An isoleucine stands out at this site, a hydrophobic side chain on a loop beside a surface crowded with aspartate and glutamate. It belongs to the target, guanosine-3',5'-bis(diphosphate) 3'-pyrophosphohydrolase from Undibacterium, and the binder is a 114-residue nanobody. All structures and outcomes here are computed, and none has been tested experimentally.

Target: MSTLEKALATASQAHAGRIGEDGEAEVLHPIRVMLRLSDDEERQTALLHDTIEDGGMTAIELRAAGFSERIIEAVETLTGRPNETYDDYIRRVLLVPLAARVKRADVEEHASVVAQMPVNAEQQERMGNYERARIALSQA

Starting nanobody: QVQLVESGGGLVQAGGSLRLSCAASGSIIKDANAGWYRQAPGKQRELVAAIKFHGSITYADSVKGRFTLSRDNAKNTVYLQMNSLKPEDTAVYYCNVKKGTEYWGQGTQVTVSS

Predicted structure:
């Protein structure tokens, strides 16, 4: 029986001591993604979505913390895999509805941050990725 | 076997700058998590900066505003620009790339003298 507070505490510990590309604490990103959603399960997933990718956590640790298998499956789905392009990643995420809804909010948050950054080739590629993802995730 | 080759370390006076490079022998930098960790004598290895597979970047709080991570996918290389160096930045700096499998470089020494 996981709670929003437990997910927030877990994310805070996993992201501690890191600064995001916008100059703010890294943990603010999953928090802002969570705030774009209203469903409790989606919010918990959003807070946790980078804990494996960035936070050094495992699915075993998330299970031990009391998160449901649905939330853990979504977090694992949201974690990148070997030899996977960004478009392949999005296509895979679309197969898991909870992950897809969270990724849609995540893409919107990333796109809003990149839009405020100086334009260069890498940022243009990122915006292209986010635009394709936004379309795919909105029509699934 | 994929290998990571760090370069650009050395001795520099406080306030100075260095640019570290990490060249991968395989085409693994695009769509990977890649970055730099450091380890000072007697201390645990700590994150310095990393770029995620989708391109967003994270930094340790201790380097905020001084270090800049970038990558060049065409050259299969990750860079760390280190400005306003302090003696406490003295460490061996390790390149790390994770694309399912995790790869580490052998490290490059950075020494900042006062």

Residues are numbered sequentially along each chain, not by an antibody scheme. The nanobody starts with its CDR2 loop across the site and its framework against the target's Gly17 to Ile19. Each step alters the reference, meaning the best design so far, and is compared with it.

## Step 1: F53L

The binder's Phe53, in CDR2, packs against the target's Glu53, Gly80 and Tyr89. Leucine is expected to help, and F53L enters the reference. Leu53 rests on the target's Gly80 and Arg81, and the binder's His54 now reaches target Tyr89, although three contacts elsewhere lapse. The smaller side chain may let the loop settle better.

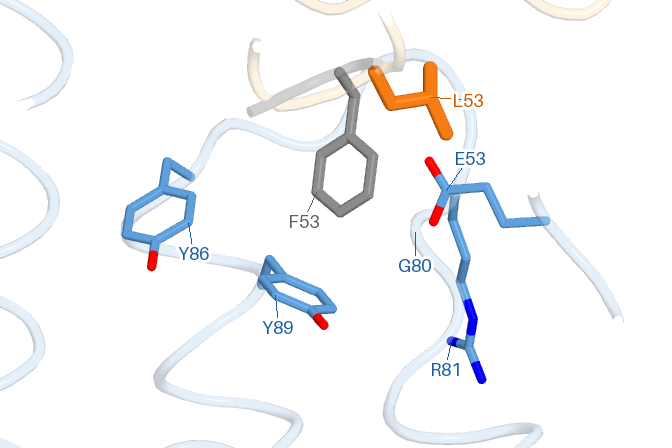
F53L near the target's Glu53, Gly80, Arg81, Tyr86 and Tyr89, with the old side chain gray, the new one orange and target residues blue. Only one of the repeated predictions is pictured each time, with dashes for its possible hydrogen bonds; the text follows the consensus of the predictions, so the two can differ.

## Step 2: I57Y

Ile57 of CDR2 hydrogen-bonds through its backbone to the target's Glu21. The swap is a predicted gain and is carried forward. Tyr57 keeps those bonds while also packing on and hydrogen-bonding to the target's Glu122, plausibly because it has the reach and hydroxyl that isoleucine lacks.

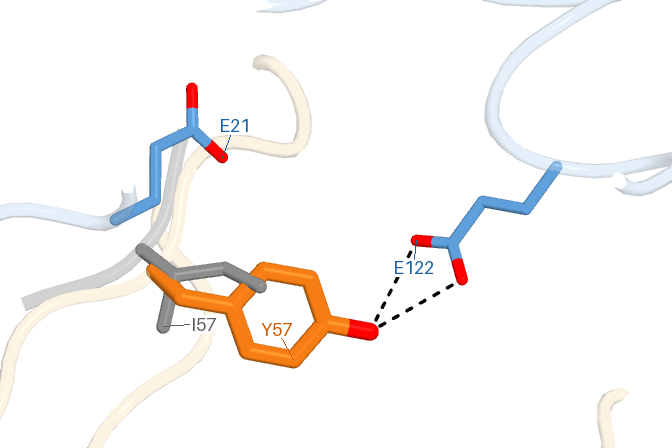
I57Y with the target's Glu21 and Glu122.

## Step 3: G55F+S56G+T58H

In CDR2, Gly55 and Ser56 only brush the target around Glu21 and Arg126, while Thr58 hydrogen-bonds to its Glu26 and Ile19 backbone. The variant comes out far behind in the prediction. Phe55 lies against the target's Asp50 and Glu53, His58 keeps only the Glu26 contact, and the binder's Lys52 loses its salt bridge to Glu26. A nonpolar ring probably suits those carboxylates poorly, but no one swap can be blamed.

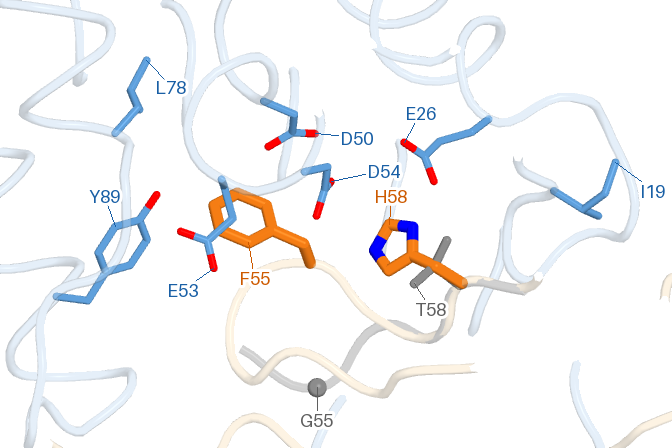
G55F and T58H, with the old binder laid onto the new pose, near the target's Ile19, Glu26, Asp50, Glu53 and Asp54.

## Step 4: Y57P

The binder's Tyr57 holds the target's Glu21 by its backbone and Glu122 by its side chain. Proline brings a large predicted loss, with no reliable placement of the nanobody. It lacks an amide hydrogen and restricts the backbone, which likely disrupts the pairing with Glu21.

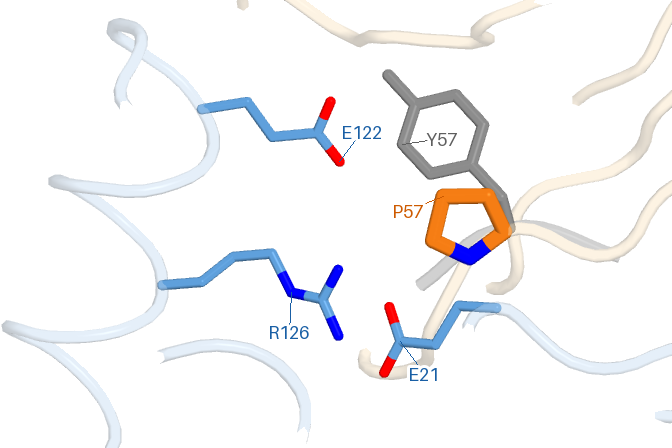
Y57P with the target's Glu21, Glu122 and Arg126.

## Step 5: L53V+S56G+Y59N

Within CDR2, Leu53 packs on the target's Gly80, Ser56 makes only glancing contact, and Tyr59 pairs backbone to backbone with target Ile19. Together the swaps are expected to hurt badly. Asn59 retains the pairing, but Val53 leaves Gly80 and the binder's Tyr57 loses one bond to target Glu21. Valine may be too short, though its effect is not isolated.

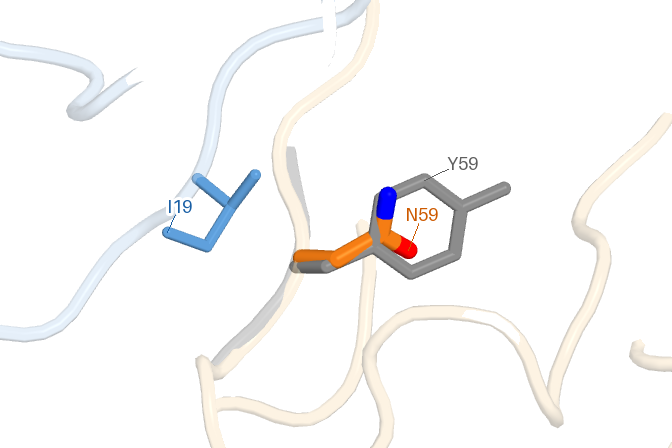
Y59N with the target's Ile19.

## Step 6: K99L

Lys99, in CDR3, grazes the target's Pro82 and Asn83. Leucine comes out behind in the prediction. It grazes the same pair, so the contacts offer no explanation, though losing a positive charge near an acidic target could matter.

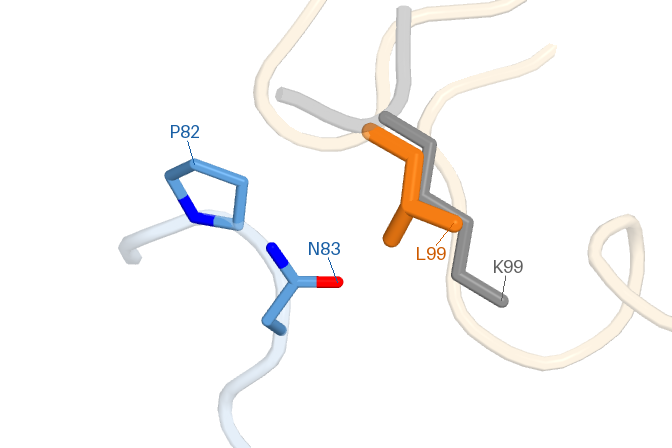
K99L with the target's Pro82 and Asn83.

## Step 7: G55S+Y57V+Y59L

The binder's Gly55 is in only light contact, Tyr57 engages the target's Glu21 and Glu122, and Tyr59 pairs with its Ile19. The result is a large predicted loss, and the binding position becomes uncertain. Valine and leucine both favor a different local packing from tyrosine, and serine reduces backbone freedom, so any of the three might contribute.

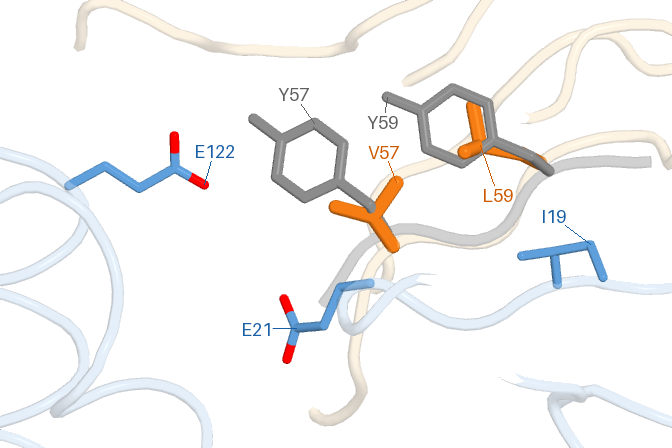
Y57V and Y59L with the target's Ile19, Glu21 and Glu122.

## Step 8: K30N

Lys30 of CDR1 forms a salt bridge with the target's Glu125. Asparagine is expected to hurt. Short and neutral, it finds no stable partner, and new packing of the binder's Lys99 on target Asn83 apparently does not make up for the lost bridge.

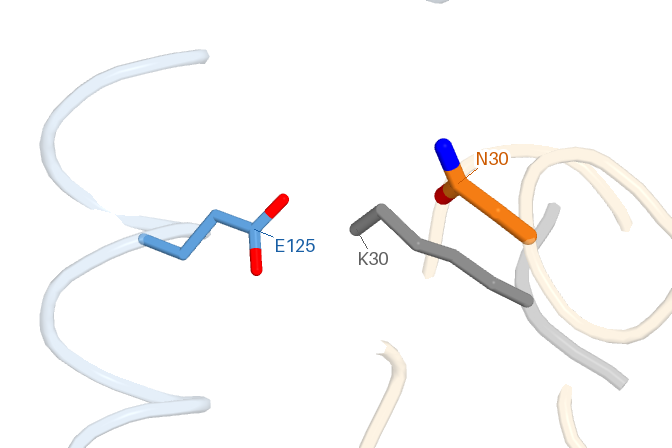
K30N with the target's Glu125.

## Step 9: Y59K

The binder's Tyr59 meets the target through its backbone bond to Ile19. With lysine, the design falls behind in the prediction. Lys59 keeps the bond and even packs on Ile19, but the binder's Tyr57 stops packing on target Glu122. The ring at 59 may help hold the loop in shape.

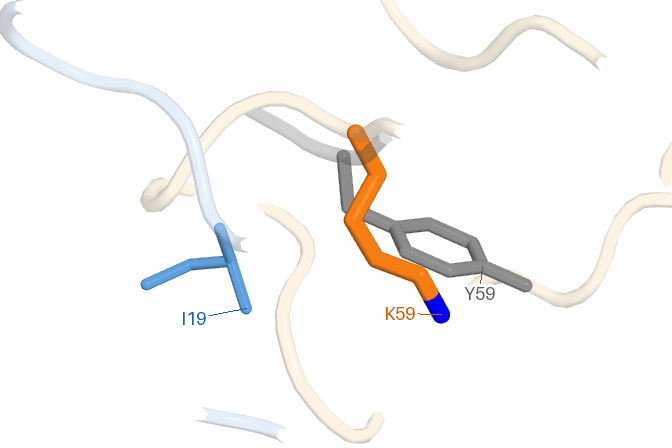
Y59K with the target's Ile19.

## Step 10: D31N+Y57I+T58R

Asp31 of CDR1 has no lasting contact in the reference, Tyr57 engages the target's Glu21 and Glu122, and Thr58 bonds to its Ile19 and Glu26. The combination is a predicted loss. Asn31 skims target Thr85, and Ile57 gives up Glu122, undoing step 2. Arg58 bridges to Glu26 and reaches the target's Asp54, but loses Ile19 and approaches the like-charged target Arg18. The binder's Lys52 trades Glu26 for Asp50. The changes at 57 and 58 could both be costly.

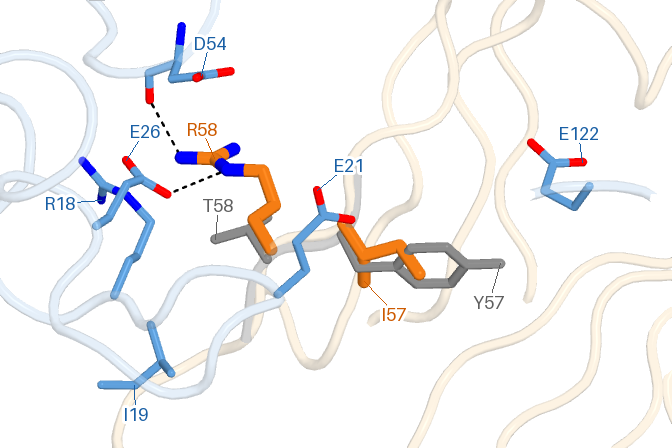
Y57I and T58R with the target's Arg18, Ile19, Glu21, Glu26, Asp54 and Glu122.

## Step 11: T58E

The binder's Thr58 links the target's Ile19 backbone and Glu26. Glutamate is expected to hurt greatly, and no dependable complex emerges. The longer side chain probably cannot reproduce those bonds, and it would bring negative charge next to Glu26.

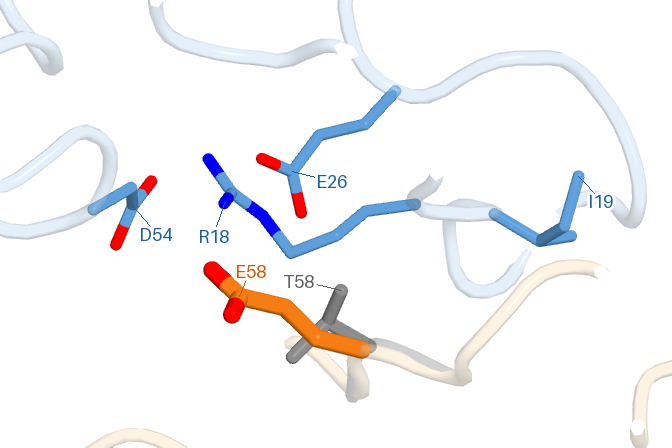
T58E, with the variant laid onto the earlier design's pose, near the target's Arg18, Ile19, Glu26 and Asp54.

## Step 12: T58K

The same threonine, bonded to the target's Ile19 and Glu26, now becomes lysine. This comes out far behind in the prediction, again without a trustworthy binding position. Since both charges fare poorly, threonine's compact shape and hydroxyl seem to matter more than charge matching, although the arginine variant does retain a pose.

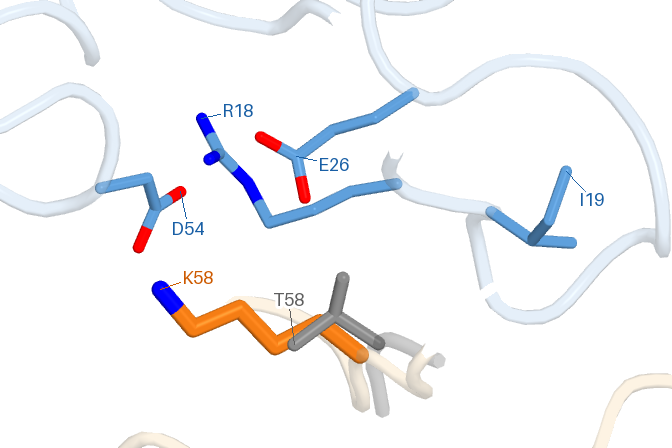
T58K with the target's Arg18, Ile19, Glu26 and Asp54.

## Step 13: Y59D

Aspartate replaces the binder's Tyr59, the backbone partner of target Ile19. The predicted loss is large, and the nanobody cannot be placed with confidence. Beyond removing the ring, aspartate favors extended backbones poorly and adds negative charge near an acidic surface, which may be why it fares worse than lysine.

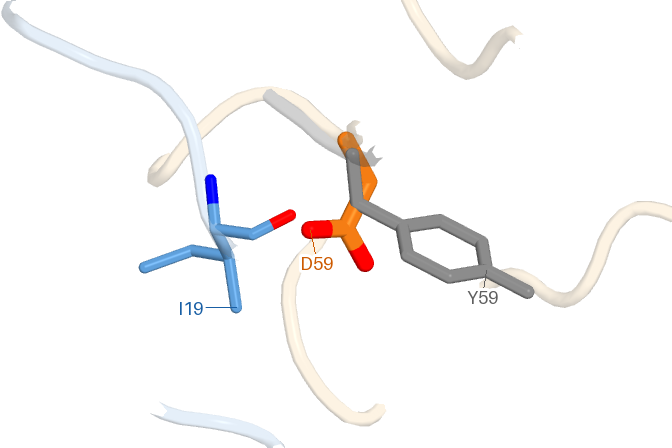
Y59D, with the variant laid onto the earlier design's pose, near the target's Ile19.

## Step 14: Y59S

Serine takes the place of that tyrosine opposite the target's Ile19. It is expected to hurt. The backbone bond survives, but the binder's Tyr57 loses both its packing and its hydrogen bond with target Glu122. As with lysine, this suggests that Tyr59 supports its neighbors.

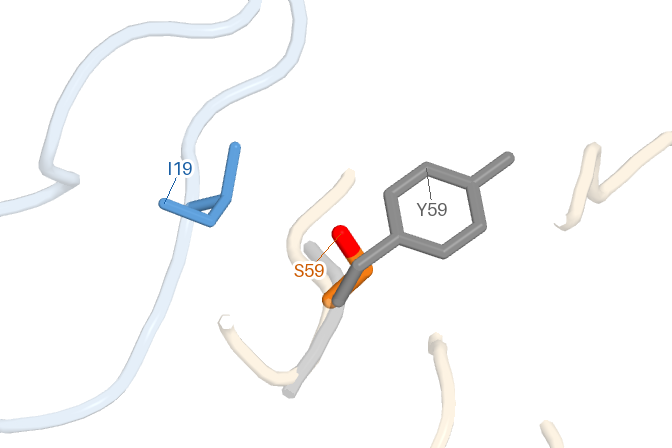
Y59S with the target's Ile19.

## Step 15: I51Y+H54Y+S56R

In CDR2, Ile51 has no persistent contact, His54 packs on the target's Tyr86 and Tyr89, and Ser56 lightly touches its Glu21 and Arg126. The variant comes out ahead in the prediction and becomes the reference.

Arg56 forms salt bridges with the target's Asp50, Glu53 and Asp54 and packs on its Glu21 and His110. Tyr54 keeps both aromatic partners, adding packing on target Thr85 and a hydrogen bond to the Glu84 backbone, while Tyr51 just brushes Glu122. The binder's Tyr57 loses its hydrogen bonds to Glu21 and Glu122. Charge pairing and broader ring packing plausibly outweigh that cost, but the credit cannot be divided among the swaps.

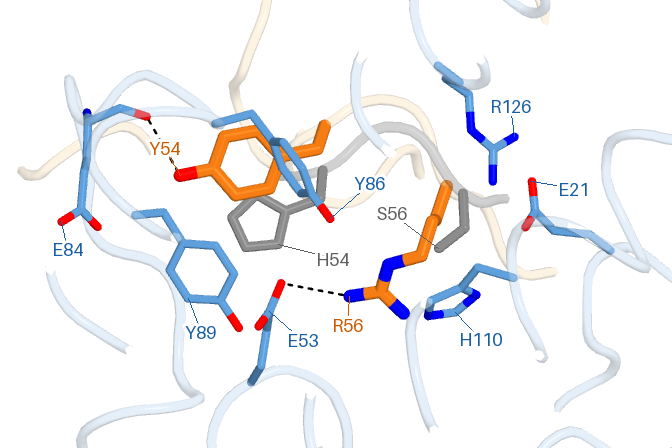
H54Y and S56R with the target's Glu21, Glu53, Glu84, Tyr86, Tyr89, His110 and Arg126.

## The resulting design

The best design carries I51Y+F53L+H54Y+S56R+I57Y. It comes out far ahead of the start in the prediction, with a confidently modelled interface.

Final nanobody: QVQLVESGGGLVQAGGSLRLSCAASGSIIKDANAGWYRQAPGKQRELVAAYKLYGRYTYADSVKGRFTLSRDNAKNTVYLQMNSLKPEDTAVYYCNVKKGTEYWGQGTQVTVSS

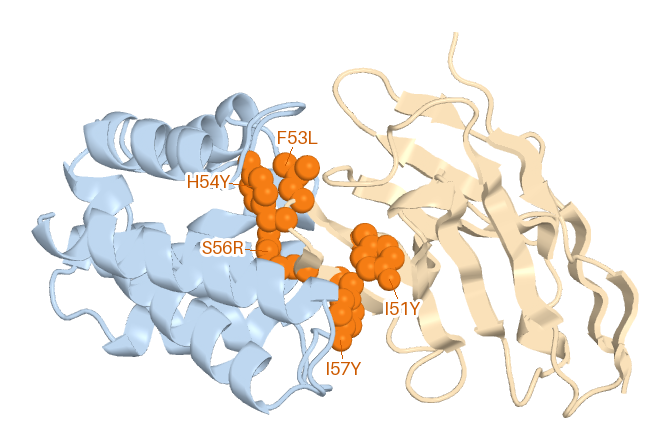
The whole final complex, with the target pale blue, the binder pale orange and side chains that differ from the start as orange spheres.

## What the predictions favor

CDR2 carries most of the interface. The predictions favor positive side chains facing the target's acids: the binder's Lys52 at Glu26 and Asp54, Lys30 at Glu125, Arg71 at Glu122, and Arg56 at Asp50, Glu53 and Asp54. They favor leucine at binder position 53 against target Gly80, and tyrosine at 57 beside Glu21. Tyr54 suits the target's Tyr86 and Tyr89, though it and Arg56 are tested only together with Tyr51.

Along the target's Ile19 loop, the binder does best with Thr58 and Tyr59, backed by framework contacts from Leu47, Asp61 and Lys64. The changes to avoid in the binder are proline at 57, long charged side chains at 58, loss of the ring at 59 (especially to aspartate), and removal of Lys30 or Lys99. Gly55 is probably best kept, although its replacements appear only in combinations.